# Side-chain replacements in a nanobody against an SCP2 domain-containing protein

The target was an SCP2 domain-containing protein from Actinomycetota.

Target sequence: MSVKYTVSFGKGEKASEGPDNADVAVSIDAKFTSMDPTAAFMLGKLKAEGNTRALFEALWSGEAESAISRLASRP

Starting nanobody, numbered sequentially along the chain: QVQLVESGGGSVQAGGSLRLSCAASGSNYSRIAMAWFRQAPGKGREGVAVIGRSPQYADAVKGRFTISQDNAKNTLYLQMNSLKPEDTAMYYCAAIVVVPLPGGSGGKEFVMYWGQGTQVTVSS

Predicted structure:
């Protein structure tokens, strides 16, 4: 299953990775990107739209944390 | 299969304390995270406290609530101090888990389980 990740930096500034037609779209504000993404999800800081089982798999594997960390670093 | 059963709810006056428990049962699963949620009448269900790698809390309960777990007893706790009428809600235990699929094929299922809830009522 595929995931699209978006990190928002404010003022319309954002970074994304993943396909536009992903099974789940995940978004998080940059200020929460250092929080454990699982905790961020359960506390409503990480939003998910679509198949949340795809998100849970990505959290379990570490893919979600890696993707969010890359996006938060803004190459 | 995972079952979550909450207990410890009740009625208290503002400023009081309660301790909620959530007993987890079942076998052949691994926990990704456990959490307490709450739902007040006419509102959506909201996360209150999460224990994954470390405890994290909603802003409204920071400094008043403490999440903890006893892995030997498969039990999650929520210690609630300095209770306010705004804390009145049905409190739910939740877990995100990984469960092996039957049939020995190596497949996995990623599932969120919920308890039945326990009512907390805080009067002024």
């Amino acid at each position: 299953m595929s995931v699209k990740y978006t990190v928002s930096f404010g003022k319309g500034e954002k970074a994304s990775e993943g396909p536009d037609n992903a099974d789940v779209a995940v978004s998080i504000d940059a200020k929460f990107t250092s929080m454990d993404p699982t905790a961020a999800f359960m506390l409503g800081k990480l939003k998910a739209e679509g198949n949340t089982r795809a998100l849970f798999e990505a959290l379990w594997s570490g893919e979600a944390e890696s993707a969010i960390s890359r996006l938060a670093s803004r190459p | 299969q995972v079952q979550l059963v909450e207990s410890g709810g009740g009625s208290v006056q503002a400023g009081g304390s309660l301790r909620l428990s959530c007993a987890a049962s079942g076998s052949n699963y691994s926990r990704i995270a456990m959490a307490w949620f709450r739902q007040a009448p006419g509102k959506g269900r909201e996360g209150v406290a999460v224990i994954g790698r470390s405890p994290q809390y909603a802003d409204a309960v920071k400094g008043r609530f403490t999440i903890s777990q006893d892995n030997a007893k498969n039990t999650l706790y929520l210690q609630m101090n300095s209770l306010k009428p705004e804390d009145t809600a049905m409190y739910y235990c939740a877990a995100i888990v990984v469960v092996p699929l039957p049939g020995g094929s190596g497949g996995k299922e990623f599932v969120m389980y919920w308890g039945q809830g326990t009512q907390v009522t805080v009067s002024s």

All structures and binding changes here came from a model's assessment of each variant's predicted interface, and none was measured.

## Mutant 1

Two CDR2 replacements, G to V at position 52 and R to Y at position 53, were predicted to be strongly deleterious. The valine added contact with target D36, T38 and A39. The tyrosine still lay against D36, but could not form the arginine's salt bridges to target D36 and E65. Losing that charge pairing was a plausible cost, although binder M112 also came away from target F56.

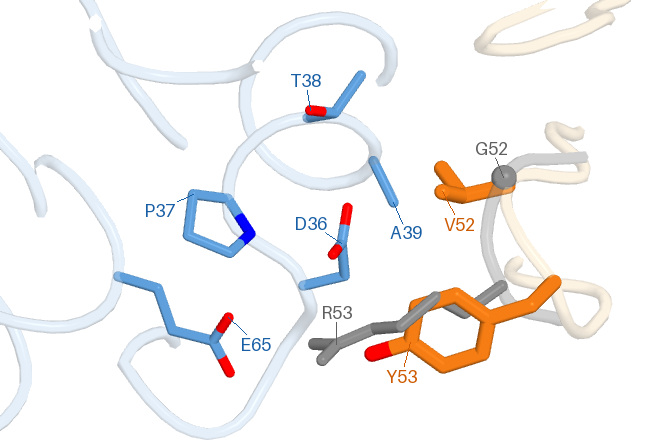
G to V at position 52 and R to Y at position 53 near target D36, T38, A39 and E65, with old side chains gray, new ones orange and target residues blue. These views use one predicted model apiece and draw its polar contacts as dashes; the text counts only contacts that most of the models share.

## Mutant 2

Computed binding went down sharply with L to I at position 101 and F to Y at position 110, both in CDR3. Neither residue at 101 engaged the target consistently. The tyrosine met target F56, E57 and W60 just as the phenylalanine had, while binder K108 lost W60. The added hydroxyl may have been awkward to bury, but the contacts did not explain so large a drop.

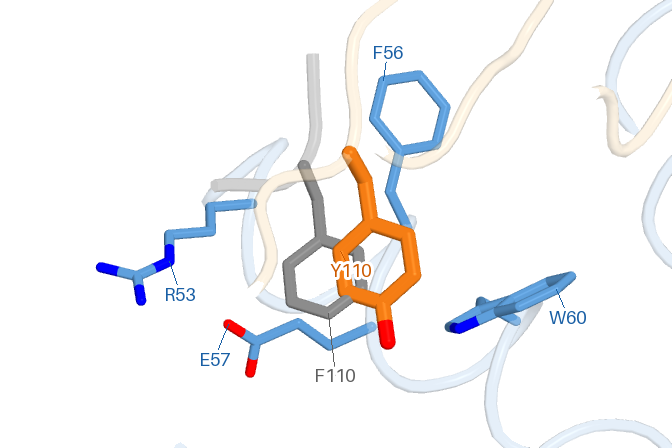
F to Y at position 110, with target R53, F56, E57 and W60.

## Mutant 3

G to L at position 52 in CDR2, with V to Q at position 111 in CDR3, was predicted to be highly deleterious. The leucine rested on target D36 and T38, while the glutamine gave up the valine's faint contact with target R53 and F56. Target R53 gained a backbone hydrogen bond with binder K108 but lost its salt bridge to binder E109. As in mutant 1, a branched residue at 52 added contact in a poorer design, suggesting limited room there.

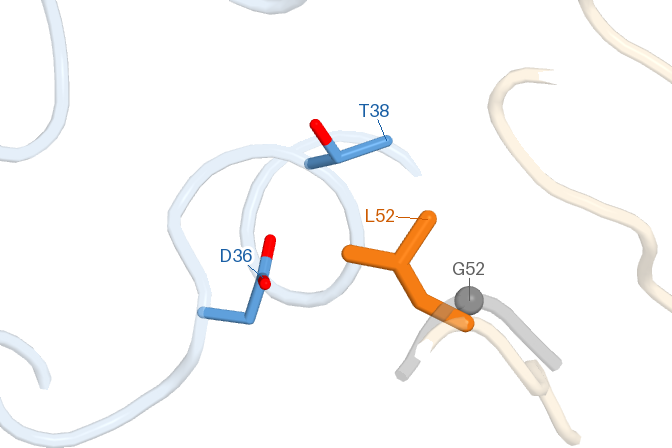
G to L at position 52, beside target D36 and T38.

## Mutant 4

Combining Q to R at position 56 in CDR2 with I to V at position 96 in CDR3 sent computed binding far down. In the parent, Q56 lay against target A39, and I96 sat on a hydrophobic cluster of target F41, M42 and F56. The mutant could not be placed reliably on the target, so its contacts were unknown. Either a new charge or a shorter side chain could have suited this nonpolar surface poorly.

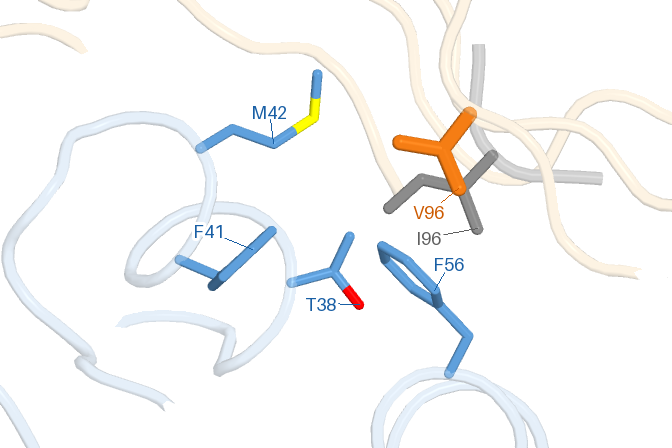
I to V at position 96, with target F41, M42 and F56.

## Mutant 5

I to V at position 32 in CDR1 and Y to E at position 57 in CDR2 were together predicted to be very deleterious. Locally little changed: the valine still met target W60, and the glutamate, like the tyrosine, only grazed target L43. Elsewhere, despite new backbone hydrogen bonds, binder K108 left target W60, binder M112 left target F56, and the salt bridge from binder E109 to target R53 broke. The cost may thus have been indirect, through CDR3.

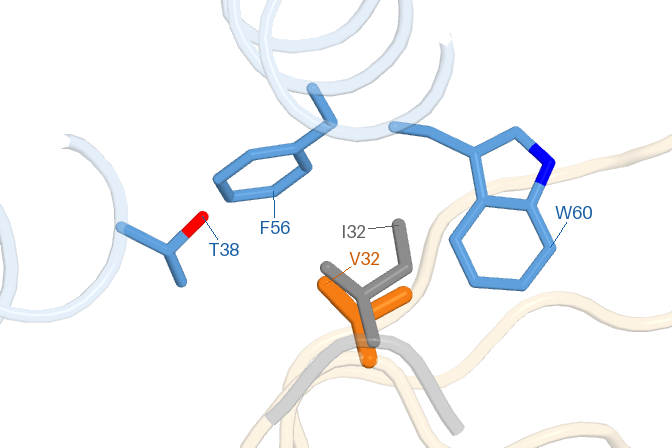
I to V at position 32, near target T38, F56 and W60.

## Mutant 6

With F to M at position 110 and M to V at position 112, computed binding went down steeply. The parent's F110 had covered target F56, E57 and W60, with M112 also leaning on F56. No dependable binding geometry emerged for the mutant. Both new residues were nonpolar, so hydrophobicity alone seemed insufficient in this stretch of CDR3, where shape and reach probably mattered too.

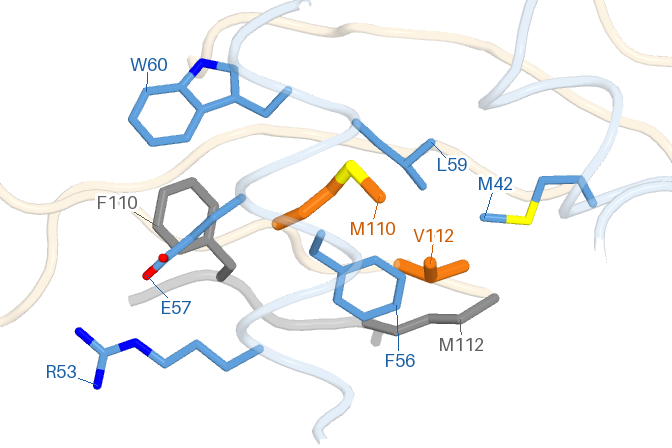
F to M at position 110 and M to V at position 112, with target M42, F56, E57 and W60.

## Mutant 7

The CDR3 replacements K to R at position 108 and F to W at position 110 were predicted to be severely deleterious. The lysine had rested on target W60, whereas the arginine only brushed target W60 and R53. The tryptophan kept the phenylalanine's partners, target F56, E57 and W60. Its larger ring may have fitted less well, but these small contact changes left the size of the loss unexplained.

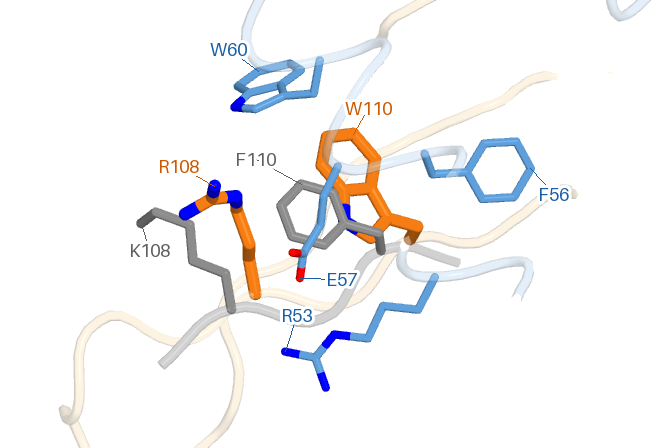
K to R at position 108 and F to W at position 110, with target R53, F56, E57 and W60.

## Mutant 8

Computed binding fell far below the parent's with Q to R at position 56 and I to L at position 96. The modelled complex was too uncertain to show whether leucine kept the isoleucine's hold on target F41, M42 and F56. Because mutant 4 carried the same arginine near target A39, the two results could not distinguish an unwelcome charge at 56 from a need for isoleucine's shape at 96.

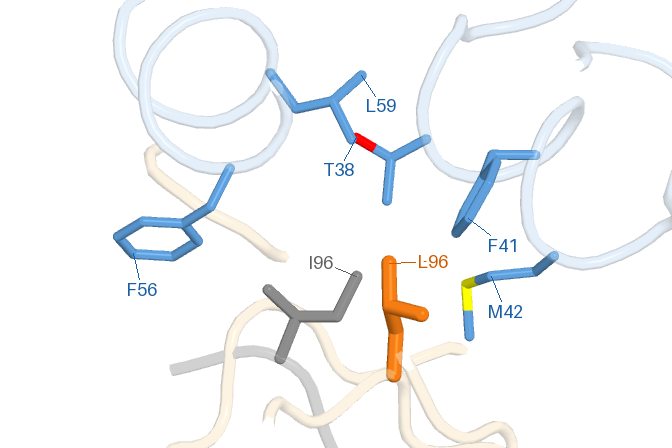
I to L at position 96, among target F41, M42, F56 and L59.

## Mutant 9

V to L at position 50 in CDR2, paired with M to F at position 112 in CDR3, was predicted to be strongly deleterious. The parent's V50 nestled against target A39, M42 and L43 on one helix, and M112 met target F56. Both replacements added bulk where the surfaces already touched. Crowding was a reasonable guess, though there was no trustworthy model of the complex to check it against.

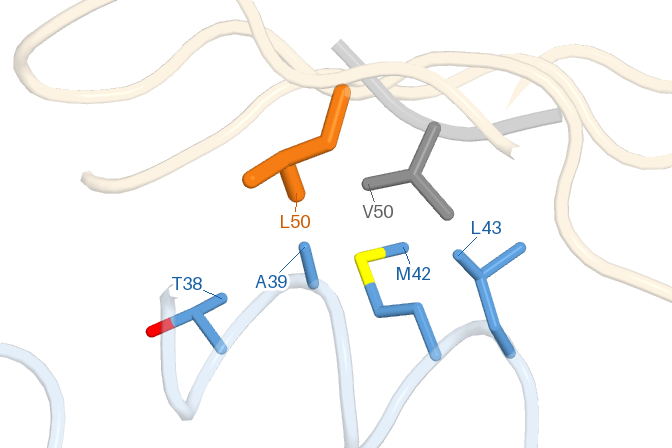
V to L at position 50, facing target A39, M42 and L43.

## Mutant 10

Y to F at position 57 and I to R at position 96 brought computed binding down heavily, and the nanobody's placement became uncertain. Binder Y57 had only skimmed target L43, so removing its hydroxyl seemed the lesser change. The likelier cause was the arginine, which put a long, charged side chain where isoleucine had been tucked against target F41, M42 and F56.

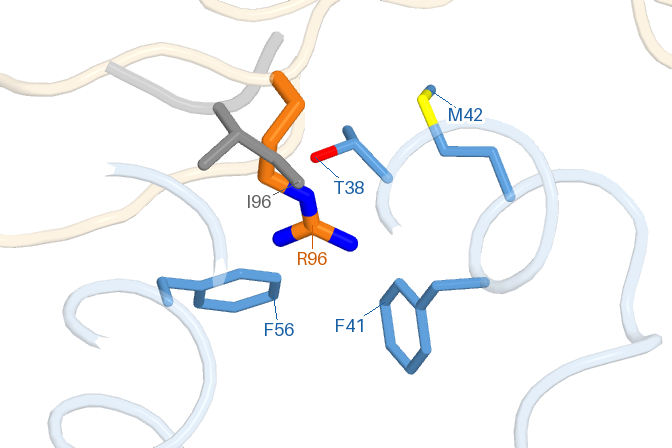
I to R at position 96, with target T38, F41, M42 and F56.

## Mutant 11

A large deleterious effect was predicted for R to I at position 53 with F to Q at position 110. Isoleucine could not reproduce the binder arginine's salt bridges to target D36 and E65, and glutamine offered a polar amide where a ring had met target F56 and W60. Either mismatch might have sufficed, but the mutant had no reliable bound structure to interpret.

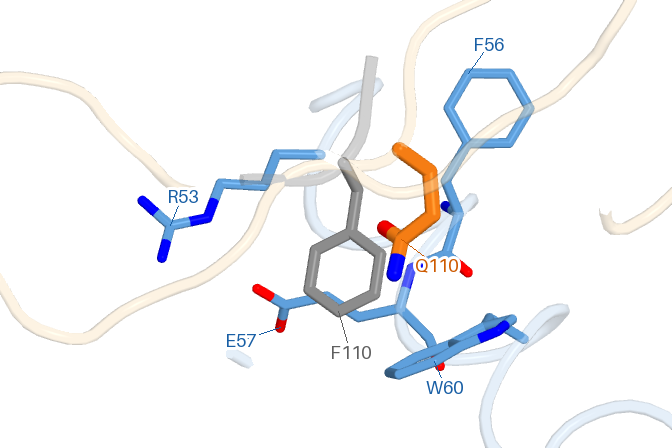
F to Q at position 110, near target R53, F56, E57 and W60.

## Mutant 12

I to N at position 32 and V to E at position 111 were predicted to be neutral, and the parent was retained. The asparagine kept contact with target W60, while the glutamate formed a salt bridge to target R53, which the valine had hardly reached. Binder A33 and M112 gained contact with target M42, and binder K108 lost target W60. The new charge pair may have offset a more polar residue at 32, or both changes may have mattered little.

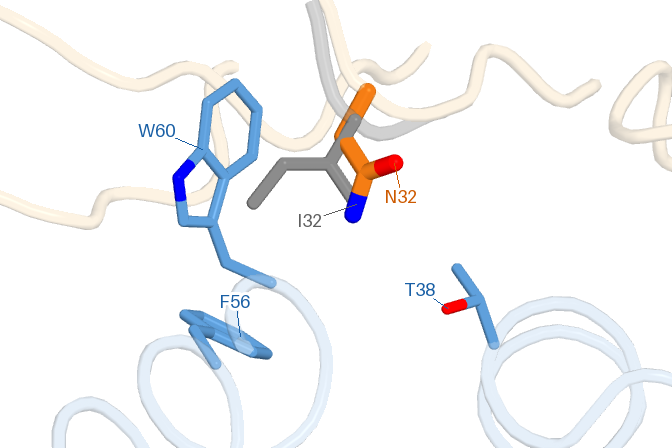
I to N at position 32, with target T38, F56 and W60.

## Mutant 13

Computed binding went up with two CDR1 replacements, I to L at position 32 and A to G at position 33. The isoleucine had met only target W60, but the leucine reached F56 and L59 as well. Glycine, like alanine, made only marginal contact with target T38 and M42. Binder S30 also picked up target W60, and binder Q56 reached target M35.

Leucine branches farther from the backbone, which probably suited this hydrophobic helix face, and glycine may have let the loop adjust. Their contributions were not separated, and both were carried forward in the new parent.

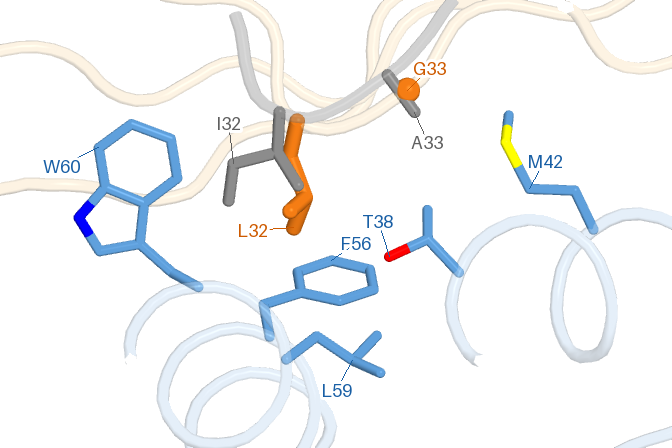
I to L at position 32 and A to G at position 33, with target T38, M42, F56, L59 and W60.

## Mutant 14

Against this parent, L to Y at position 32 with K to G at position 108 was predicted to be highly deleterious. L32 had fitted against target F56, L59 and W60, while K108 had touched W60 and shared a backbone hydrogen bond with target R53. The model found no convincing arrangement for the mutant. Tyrosine may have been too large for its site, or glycine may have loosened CDR3.

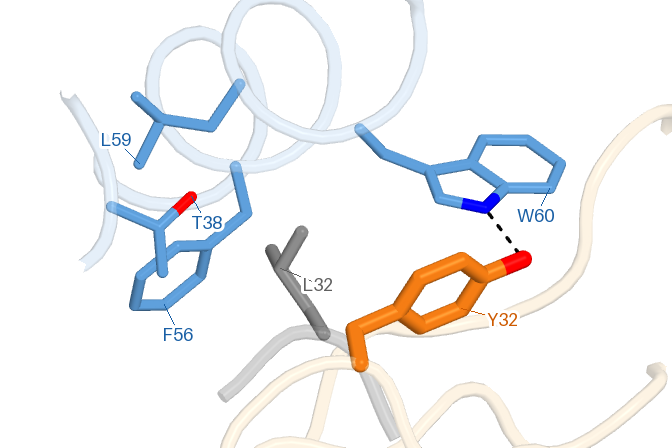
L to Y at position 32, beside target F56, L59 and W60.

## Mutant 15

G to A at position 52 in CDR2 and E to D at position 109 in CDR3 were predicted to be beneficial, and both passed into the next parent. Where glycine had scarcely touched target D36, the alanine methyl rested on target T38. The aspartate kept the salt bridge to target R53 with a shorter side chain, though binder K108 lost target W60. A methyl may have filled a space too tight for valine or leucine, but the gain could equally have come from the aspartate.

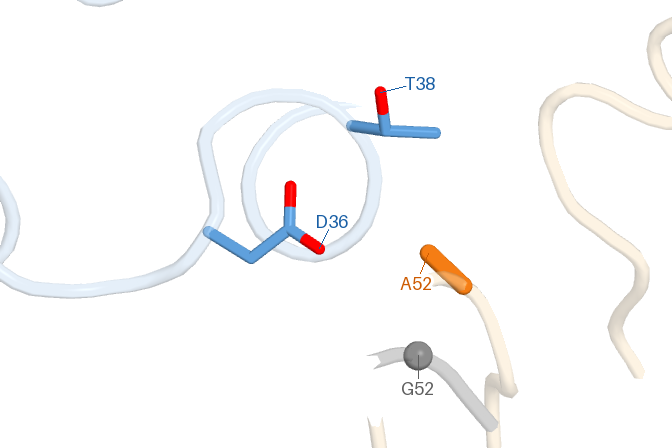
G to A at position 52, next to target D36 and T38.

## Mutant 16

Computed binding went down a long way with M to Y at position 34 in CDR1 and V to M at position 50 in CDR2. The parent's M34 had made only glancing contact with target M42, whereas V50 sat against target A39, M42 and L43. The mutant's orientation was unresolved. As in mutant 9, a longer residue at 50 may have crowded the helix, although the tyrosine could also have disturbed the nanobody's own packing.

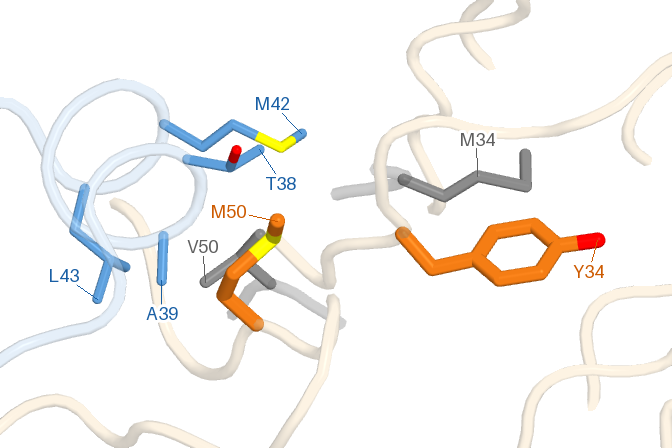
M to Y at position 34 and V to M at position 50, with target T38, A39, M42 and L43.

## Mutant 17

Y to P at position 57 with I to V at position 96 was predicted to be strongly deleterious. The valine kept target F56 but no longer reached F41 or M42, suggesting that isoleucine's extra carbon was useful. Proline, like tyrosine, only grazed target L43, but it may have reshaped CDR2, since binder Q56 shifted from target A39 to L43. Binder F110 also lost contact with target R53.

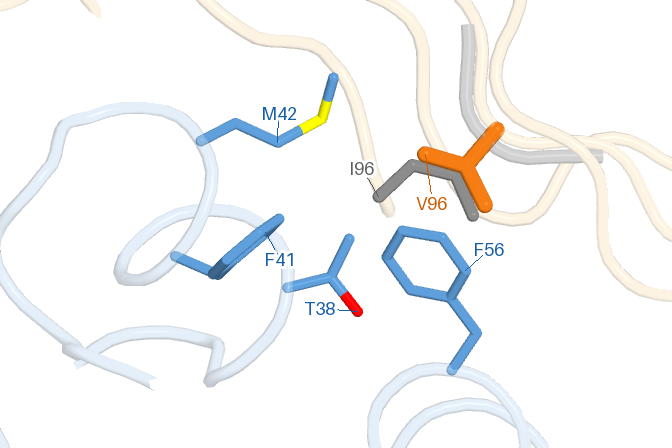
I to V at position 96, near target T38, F41, M42 and F56.

## Mutant 18

Q to T at position 56 in CDR2 and G to I at position 104 in CDR3 left computed binding essentially unchanged, so the parent was kept. The threonine held the glutamine's contact with target A39 and added M35 and L43, while binder R53 lost a backbone hydrogen bond with target D36. Neither residue at 104 had a lasting target contact. The gain and loss in CDR2 may have cancelled.

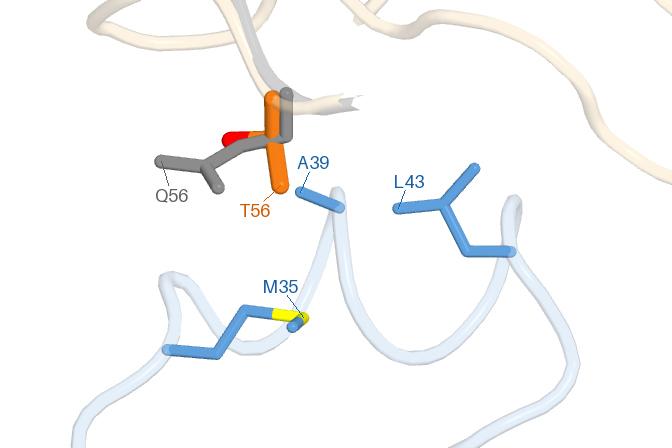
Q to T at position 56, with target M35, A39 and L43.

## The final design and what the predictions favored

The best design was mutant 15, whose computed binding was far above that of the starting nanobody, with a confidently modelled interface. It carried I to L at position 32, A to G at position 33, G to A at position 52 and E to D at position 109.

Final sequence: QVQLVESGGGSVQAGGSLRLSCAASGSNYSRLGMAWFRQAPGKGREGVAVIARSPQYADAVKGRFTISQDNAKNTLYLQMNSLKPEDTAMYYCAAIVVVPLPGGSGGKDFVMYWGQGTQVTVSS

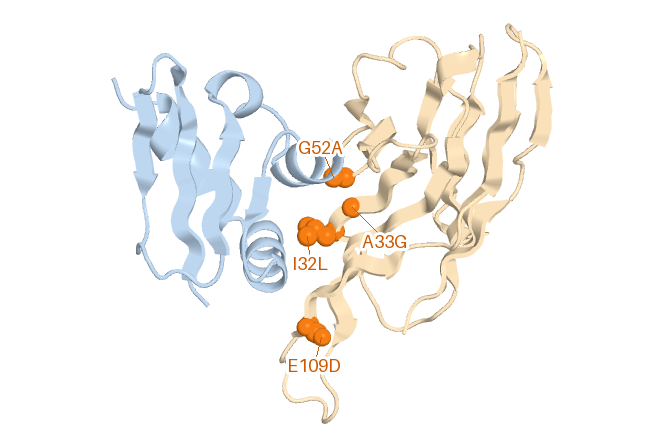
The final complex, with the target pale blue, the binder pale orange and the side chains that differ from the start as orange spheres.

The predictions favored closely fitted nonpolar side chains over two helical stretches of the target. On the first, binder A35 and framework F37 met target M42, a compact V50 covered A39, M42 and L43, and a small A52 sat on T38. On the second, target F56 and W60 were covered by leucine at binder position 32, introduced with glycine at 33, and phenylalanine at 110, supported by binder S30, V98 and M112. Isoleucine at 96 spanned the two stretches.

Around that core, the predictions favored complementary charges: arginine at binder position 53 for target D36 and E65, and an acidic residue at 109 for target R53. Threonine at 56 and glutamate at 111 appeared tolerable.

Because every mutant carried two replacements, the cautions for single positions remained inferences. The predictions argued against anything larger than valine at binder position 50 or alanine at 52, an aromatic ring at 32, arginine at 56, loss of the charge at 53, and departures from I96 or F110, even to close chemical relatives.